The target was ComA operon protein 2 from Gracilibacillus.

Target sequence: MSDHTLMDALQMTVKQQTKELIIVEMPISGSVKQPMGYLHGGGATVALAETAASIGGLQHVDPIFQNIVGIEINCNHLQAKKDGTITAQATPIHIGKKTMVWNINIVDENNQLIAISRCTLGIVDKKKH

Starting binder sequence: MSFKEFLKLLAKFQAKDFKKLFKLFGGDGDDDDDDFDLKLVDVDVDVDEDNRTVTIKYFYEES

Backbone model:
């Protein structure tokens, strides 16, 4: 089975993983062309935000009995980033029985806010053993 | 391809990626890939260029 993930493809690194805070970094290279013309900064930002929220959501479920799925993500892009590193900082807003809501701030290497995001996750039961 | 179409492809890829993330970050990696009764059937992408916002919604059916 191939273990290729979006995290591997975009070189994301988890820097912190707790129930209350997820930190994930990824590089941005403005000089690397992608098959579709470029990996758009907005697309990379959304992918990073959703990955951080998903990892956070997994900290709040029982892996024997539960999984998560994405329901919705919204992202406001505040500044363009051409090169360097962006870092997602995900914190929980709501941990419910059926859904979770996460806030994600995305900053650059100078701690300047690049984007903000809110992600809603669904909590689904696994099949019984 | 357009930015919206790109985001739709990325979202579909990321939705499948949740199972792999669960194995890596969920703390118990013994379960099979097909533990859900849900199938992703659509992804809706809304790009508002004037307000610099993107919204992605995921839609599922029981499988």
């Amino acid at each position: 089975m191939s273990d290729h993930t979006l995290m591997d493809a975009l070189q994301m690194t988890v820097k912190q993983q707790t129930k209350e805070l997820i930190i994930v970094e990824m590089p941005i290279s403005g000089s690397v062309k992608q098959p579709m013309g470029y990996l758009h900064g907005g697309g990379a930002t959304v992918a990073l935000a959703e990955t951080a929220a998903s990892i956070g959501g997994l900290q709040h479920v029982d892996p024997i009995f539960q999984n998560i799925v994405g329901i919705e993500i919204n992202c406001n892009h505040l500044q363009a980033k051409k090169d360097g590193t962006i870092t997602a900082q995900a914190t929980p807003i709501h941990i419910g029985k059926k859904t979770m809501v996460w806030n994600i701030n995305i900053v650059d290497e100078n701690n300047q806010l690049i984007a903000i995001s809110r992600c809603t996750l669904g909590i689904v039961d696994k099949k019984k053993h | 391809m357009s930015f919206k179409e790109f985001l739709k492809l990325l979202a579909k890829f990321q939705a499948k990626d949740f199972k792999k993330l669960f194995k890596l970050f969920g703390g118990d990696g013994d379960d099979d890939d097909d533990d859900f009764d849900l199938k992703l059937v659509d992804v809706d992408v809304d790009v508002d260029e004037d307000n610099r916002t993107v919204t992605i919604k995921y839609f599922y059916e029981e499988s």

All structures and binding changes described here were computed predictions rather than measurements.

Trial 1 combined p.Gln14Tyr and p.Asp34Ile, and the bottom line was no change in predicted binding. Binder Gln14, in the helix, had packed against target Leu6, Ala47 and Glu50 and hydrogen-bonded to Thr51 and the Ala47 backbone. Tyrosine kept only Glu50 but bonded to target Ser54, perhaps in compensation. Ile34, in the binder loop, merely grazed target Lys126. The starting design remained the template.

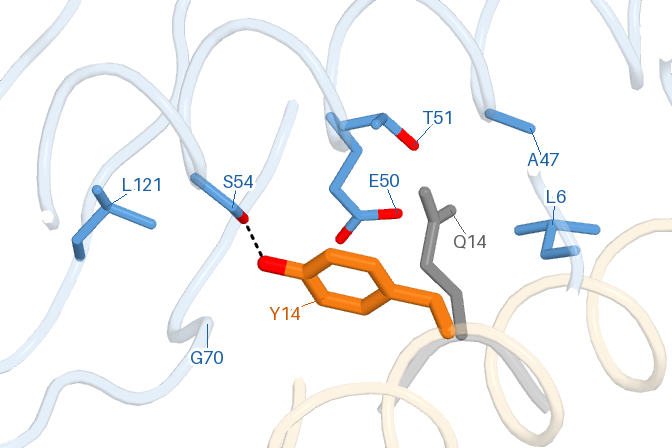
p.Gln14Tyr near target Leu6, Ala47, Glu50, Thr51 and Ser54, with the old side chain gray, the new one orange and target residues blue. Only one of the repeated predictions is pictured each time, with dashes for its possible hydrogen bonds; a bond that most other predictions lack is treated as absent in the text.

In trial 2, p.Lys20Leu with p.Lys57Trp was computed against the template as negative for binding. Leucine kept the helix's contact with target Thr5 but could not replace the lysine's hydrogen bond to the His4 backbone. On the binder's second strand, tryptophan still lay against target Glu72, without a complementary charge. Either loss may have mattered, and neither edit was kept.

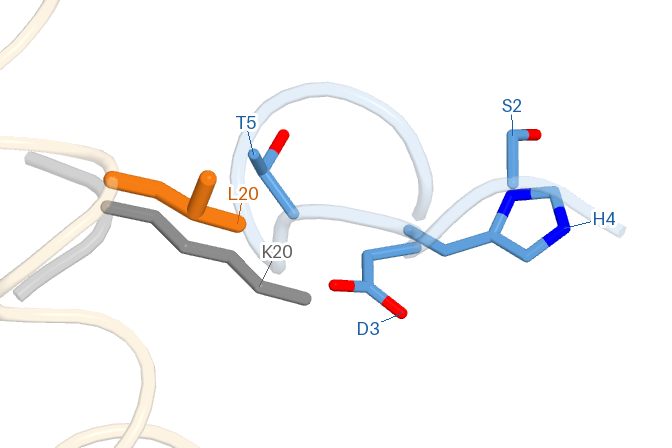
p.Lys20Leu beside target Asp3, His4 and Thr5.

After p.Asp37Asn and p.Tyr60Trp in trial 3, predicted affinity stayed at the template's level. Loop residue 37 still rested on target Lys127, and Trp60 reproduced the tyrosine's packing on target Val69 and its bond to the Gly70 backbone. Binder Lys20 lost its bond to target His4, suggesting that this bond alone counted for little. The template was unchanged.

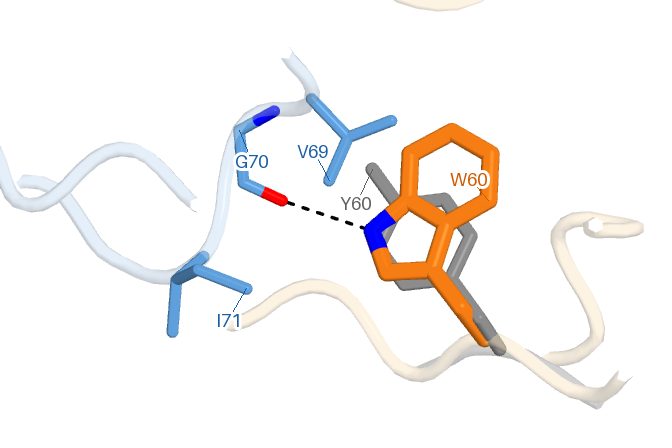
p.Tyr60Trp beside target Val69, Gly70 and Ile71.

The trial 4 edits, p.Asp17Glu, p.Asp31Leu and p.Asp33Tyr, appeared inconsequential for predicted binding. Binder Asp17 had packed on target Thr5 and bonded to the Leu6 backbone, whereas the longer glutamate only brushed this segment. In the binder loop, Leu31 had no stable partner and Tyr33 only skimmed target Lys128 and His129. None was adopted.

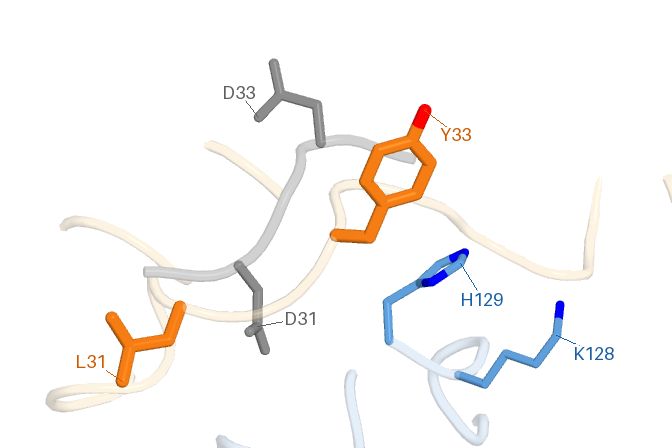
p.Asp33Tyr and p.Asp31Leu near target Lys128 and His129, with the old binder superposed on the new pose.

Next to the template, the trial 5 variant, carrying p.Phe22Tyr, p.Asp37Gln and p.Arg52Asn, was predicted to bind equally well. Helix residue Tyr22 retained target Leu58, Pro63 and Lys126, gave up Asn67, and added hydrogen bonds to Lys126 and the Pro63 backbone. Binder Gln37 additionally reached target Asp125, and Asn52 preserved the backbone pairing with target His77. The new polar contacts may only have repaid the cost of shedding water, and the template stood.

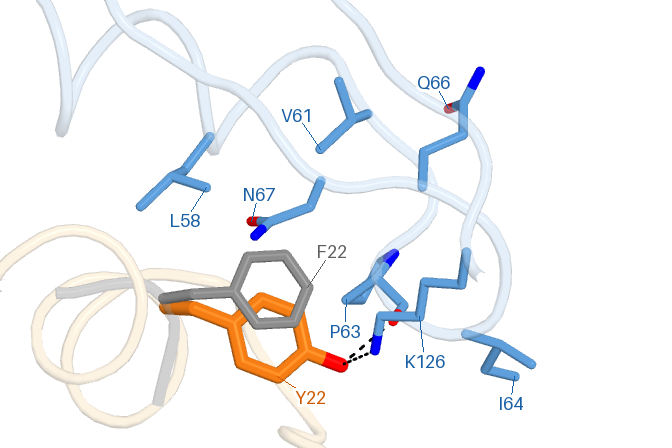
p.Phe22Tyr among target Leu58, Pro63, Asn67 and Lys126.

For p.Phe13Val and p.Asp17Glu in trial 6, the net prediction was unaffected binding. The small valine lost the phenylalanine's contacts with target Thr5 and Leu6, while glutamate this time packed on both and kept the backbone bond. The ring at binder position 13 thus seemed dispensable. Neither edit was carried forward.

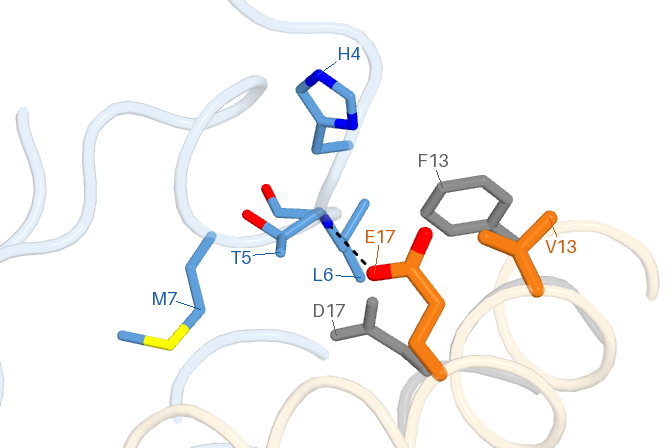
p.Asp17Glu and p.Phe13Val beside target His4, Thr5, Leu6 and Met7.

Trial 7 compared p.Phe18Asn, p.Phe25Trp and p.Asp31Glu with the template, and the computed outcome was flat. Binder Phe18 had covered target Glu50, Ser54, Ile68, Val69, Gly70 and Leu121, a patch that asparagine hardly reached. At the end of the helix, Trp25 held target Val14, Gln17 and Ile55 but not Met7, and Glu31 had no lasting contact. The contacts did not explain why so much lost packing was tolerated. The template was retained.

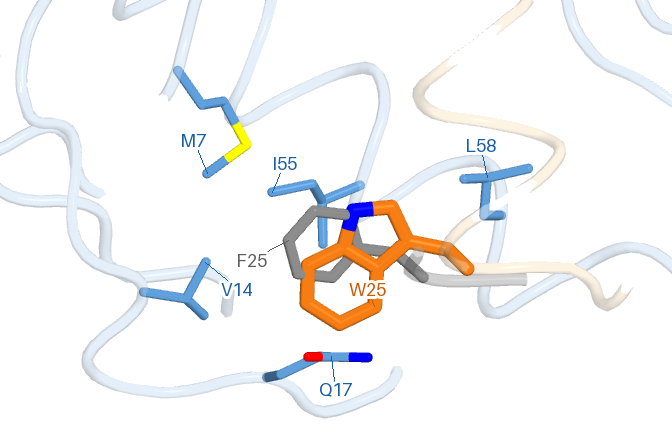
p.Phe25Trp among target Met7, Val14, Gln17 and Ile55.

With p.Phe18Leu and p.Phe25Tyr in trial 8, predicted affinity increased over the template. Leucine packed only on target Ile68. Tyrosine kept the phenylalanine's partners, target Met7, Val14, Gln17 and Ile55, while its backbone bonded to target Gln17 and Gln59. A smaller side chain at 18 may have let the helix settle differently, but the two effects were not separated. This variant became the template.

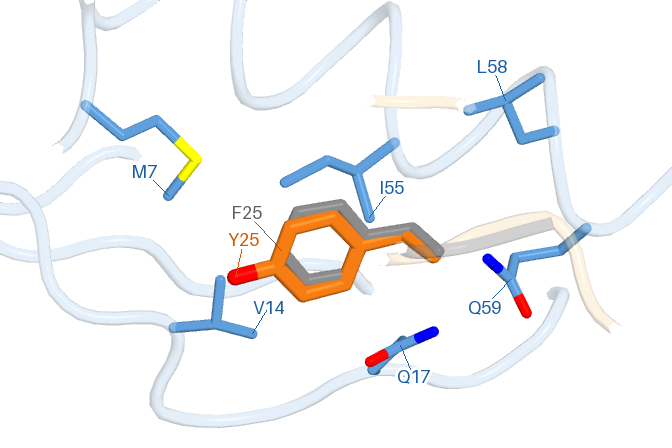
p.Phe25Tyr among target Met7, Val14, Gln17, Ile55 and Gln59.

In trial 9, p.Asp17Gln and p.Phe36Ile appeared neutral for modelled binding. Glutamine lost the bond to the target Leu6 backbone and made only glancing contact nearby. In the binder loop, Phe36 had spanned target Asn67, Val69 and Val124, whereas isoleucine reached only Val124. Neither lost interaction seemed essential, and the template did not change.

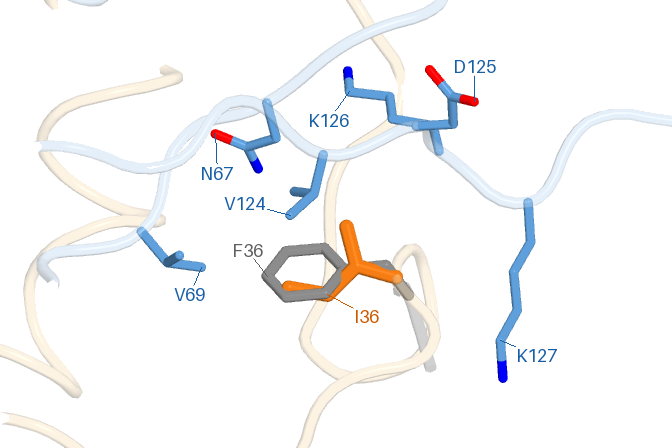
p.Phe36Ile near target Asn67, Val69 and Val124.

The trial 10 variant, with p.Leu7Asn, p.Asp17Leu and p.Thr55Phe, was predicted to bind far worse than the template. Binder position 7 only grazed target Gly43, before and after. Leu17 packed on target Leu6 and Met7 but could not hydrogen-bond to the backbone, and Phe55 added target Asn74 to its Glu72 contact. Binder Leu10 also lost target Leu6, and binder Gln14 lost its bond to Thr51. The helix may have been unsettled, although no single edit could be blamed. All were discarded.

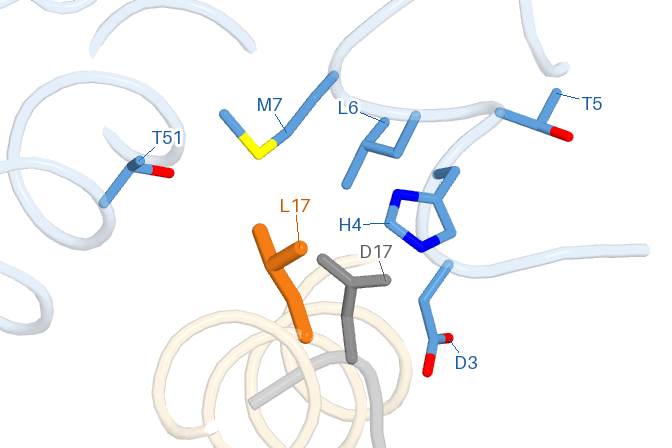
p.Asp17Leu near target Thr5, Leu6 and Met7.

Trial 11 introduced p.Leu18Phe, p.Phe22Met and p.Ile56Met, and the upshot was poorer predicted binding. The restored Phe18 touched only target Ile68, as leucine had. Met22 kept target Leu58 and Asn67 but lost Pro63 and Lys126. Met56 still paired with target Ile73, though binder Tyr58 stopped packing on target Glu50. Replacing a strand-favoring, β-branched isoleucine with flexible methionine may have contributed. The edits were dropped.

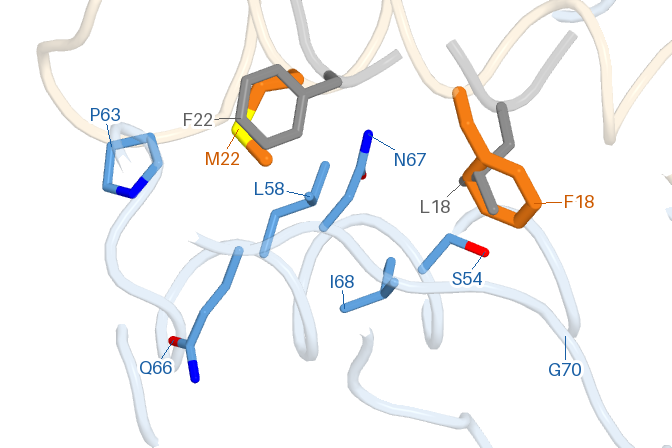
p.Phe22Met and p.Leu18Phe near target Leu58, Pro63, Asn67 and Ile68.

Computed against the template, p.Leu7Lys, p.Leu21Lys and p.Asp34Glu in trial 12 were strongly negative for binding. The variant could not be placed reliably on the target, so its contacts were unknown. Binder Leu21 had packed on target Met7, Leu7 had lain near target Gly43, and Asp34 had had no stable partner. Adding charges to the helix's nonpolar face was a plausible cause, and the template was kept.

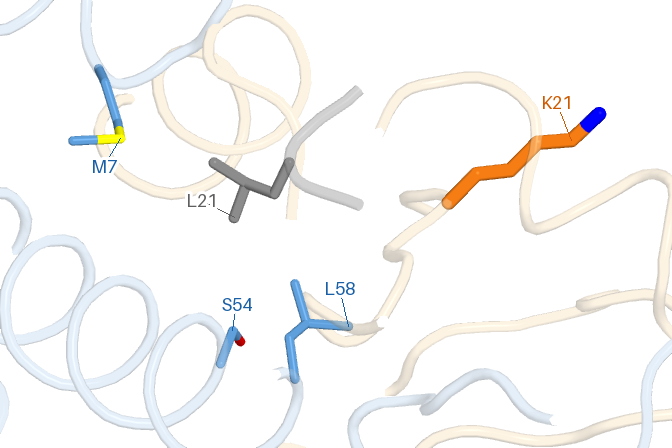
p.Leu21Lys near target Met7, Ser54 and Leu58, with the variant superposed on the earlier design's pose.

Following p.Tyr25Lys and p.Ile56Trp in trial 13, predicted affinity fell far below the template's. Lysine abandoned all the tyrosine's partners and touched only target Leu58. Tryptophan kept the pairing with target Ile73 and extended to Val46 and Ala47, while binder Phe3 and Leu18 lost their packing on target Gly42 and Ile68. The loss of an aromatic anchor, crowding by the indole, or both may have dislodged the helix. Neither edit was retained.

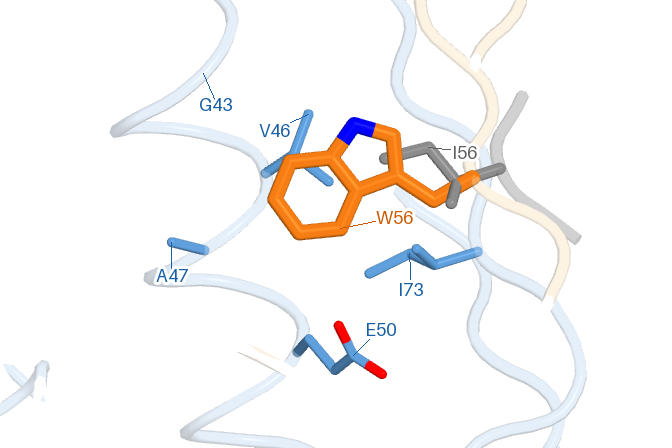
p.Ile56Trp among target Val46, Ala47, Glu50 and Ile73.

The pair in trial 14, p.Phe6Ile and p.Phe22Asn, appeared to make no difference to predicted binding. Near the start of the helix, residue 6 exchanged target His40 for Leu39. Asn22 lost target Pro63 and Lys126 but kept Leu58 and hydrogen-bonded to Asn67, so this partly polar site evidently did not require a ring. The template stayed as it was.

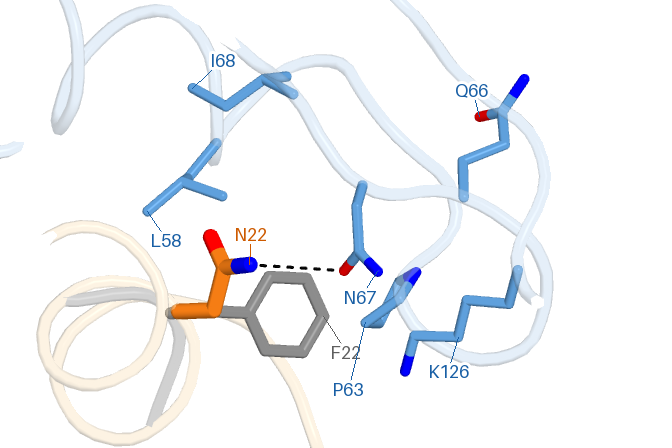
p.Phe22Asn near target Leu58, Pro63, Asn67 and Lys126.

Relative to the template, the p.Gly26Ser and p.Phe36Met variant of trial 15 was expected to bind about as well. Serine, like the helix-ending glycine, only brushed target Pro63. Methionine reproduced the phenylalanine's packing on target Asn67, Val69 and Val124, consistent with a site open to various hydrophobic shapes. Neither edit was taken up.

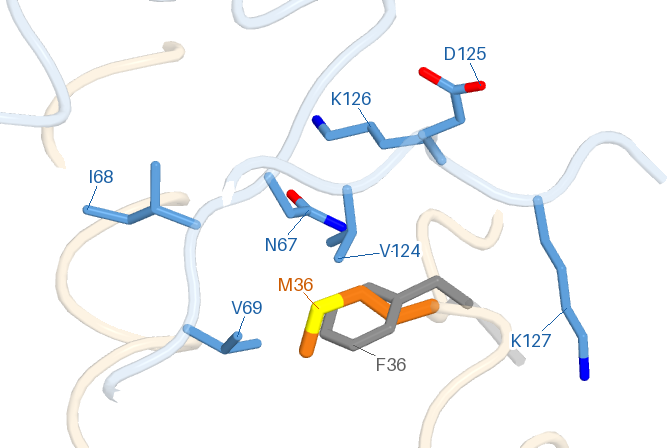
p.Phe36Met beside target Asn67, Val69 and Val124.

For p.Gln14Met and p.Phe36Ile in trial 16, the bottom line was improved predicted binding. Methionine gave up the glutamine's hydrogen bonds to target Ala47 and Thr51 and packed on Leu6, Ala47 and Glu50. Ile36 again touched only target Val124. Since that edit had brought no gain in trial 9, a better nonpolar fit at binder position 14 was the likelier explanation, though neither edit was tested alone. Both entered the template.

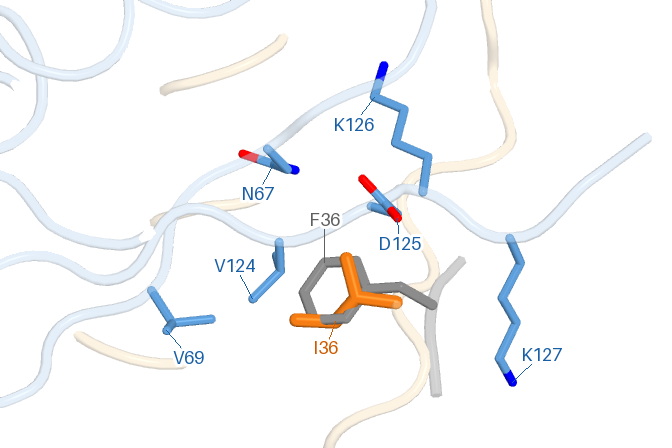
p.Phe36Ile near target Asn67, Val69 and Val124.

In trial 17, p.Asp28Gly, p.Asp44Glu and p.Thr53Asn were computed as positive for binding against the template. Binder Thr53 had simply packed on target Asn76, whereas the new amide also hydrogen-bonded to Asn74 and Asn76, plausibly reinforcing the strand pairing. Loop residue 28 still only skimmed target Pro63, and residue 44, on the first strand, had no steady contact before or after. Indirect effects of those two could not be excluded, and all three were carried forward.

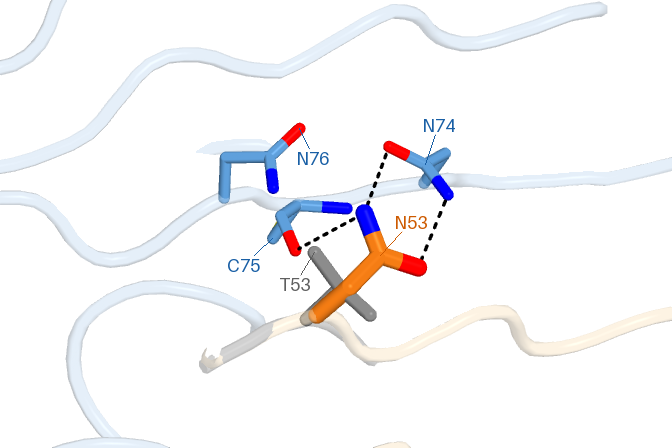
p.Thr53Asn beside target Asn74, Cys75 and Asn76.

With p.Asp17Gln and p.Lys39Glu in trial 18, the template's predicted affinity was maintained. Glutamine again loosened the hold on target Thr5 and Leu6, while binder position 39 stayed off the interface. A new salt bridge between binder Asp37 and target Lys127 may have offset the loss. The edits were not kept.

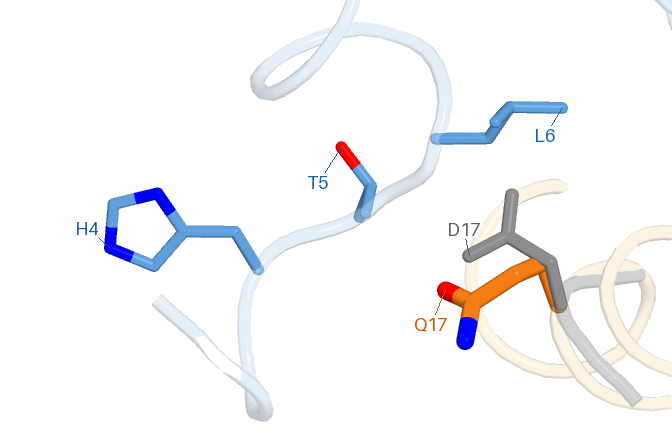
p.Asp17Gln beside target His4, Thr5 and Leu6.

The trial 19 edits, p.Phe3Ala and p.Phe13Glu, appeared immaterial to predicted binding. Alanine touched target Tyr38 in place of Gly42, and glutamate lost the contact with target Leu6. Both binder rings therefore seemed peripheral, and the template was left unchanged.

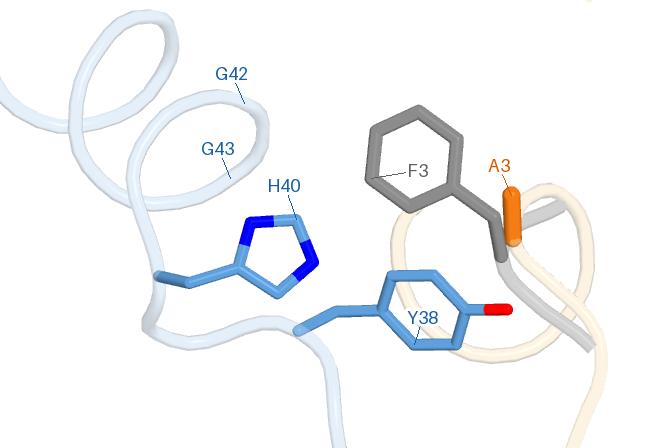
p.Phe3Ala near target Tyr38, His40, Gly42 and Gly43.

The best design overall came from trial 17 and carried p.Gln14Met, p.Phe18Leu, p.Phe25Tyr, p.Asp28Gly, p.Phe36Ile, p.Asp44Glu and p.Thr53Asn. It was predicted to bind far better than the starting design, with a confidently modelled interface.

Final binder sequence: MSFKEFLKLLAKFMAKDLKKLFKLYGGGGDDDDDDIDLKLVDVEVDVDEDNRNVTIKYFYEES

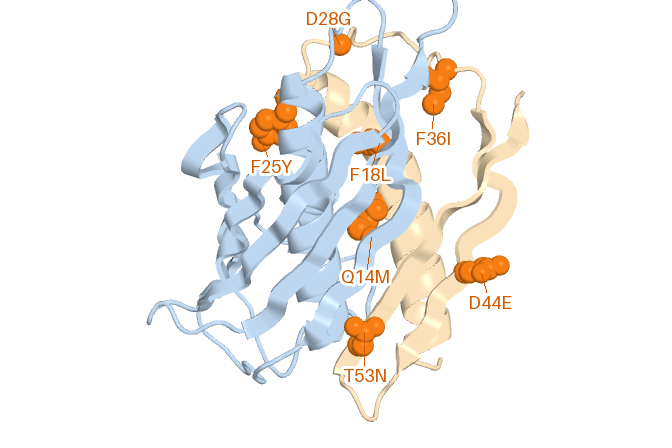
The whole final complex, with the target pale blue, the binder pale orange and the side chains that differ from the start as orange spheres.

The predictions favored a binder that gripped this target with both a helix and a strand. On the helix, they favored nonpolar side chains: Leu10 and Met14 over target Leu6 and Ala47, Leu18 on target Ile68 and Val69, Leu21 on target Met7, and an aromatic residue, preferably tyrosine, at 25 against target Met7, Val14, Gln17 and Ile55. On the strand, binder residues 52, 54, 56 and 58 paired through the backbone with target His77, Cys75, Ile73 and Ile71. The favored side chains there were isoleucine at 56, tyrosine at 58 against target Glu50, an aromatic at 60 over target Val69, and an amide at 53 facing target Asn74 and Asn76. Binder position 36 accepted several hydrophobic residues against target Val124, and positions 3, 6, 13 and 22 tolerated smaller side chains.

The changes to avoid, each seen only alongside other edits, were polar or charged residues at binder position 7, lysine at 21 or 25, and methionine or tryptophan at 56. The predictions also argued for caution with hydrophobic replacements at 17, 20, 55 and 57, where the favored designs kept polar side chains.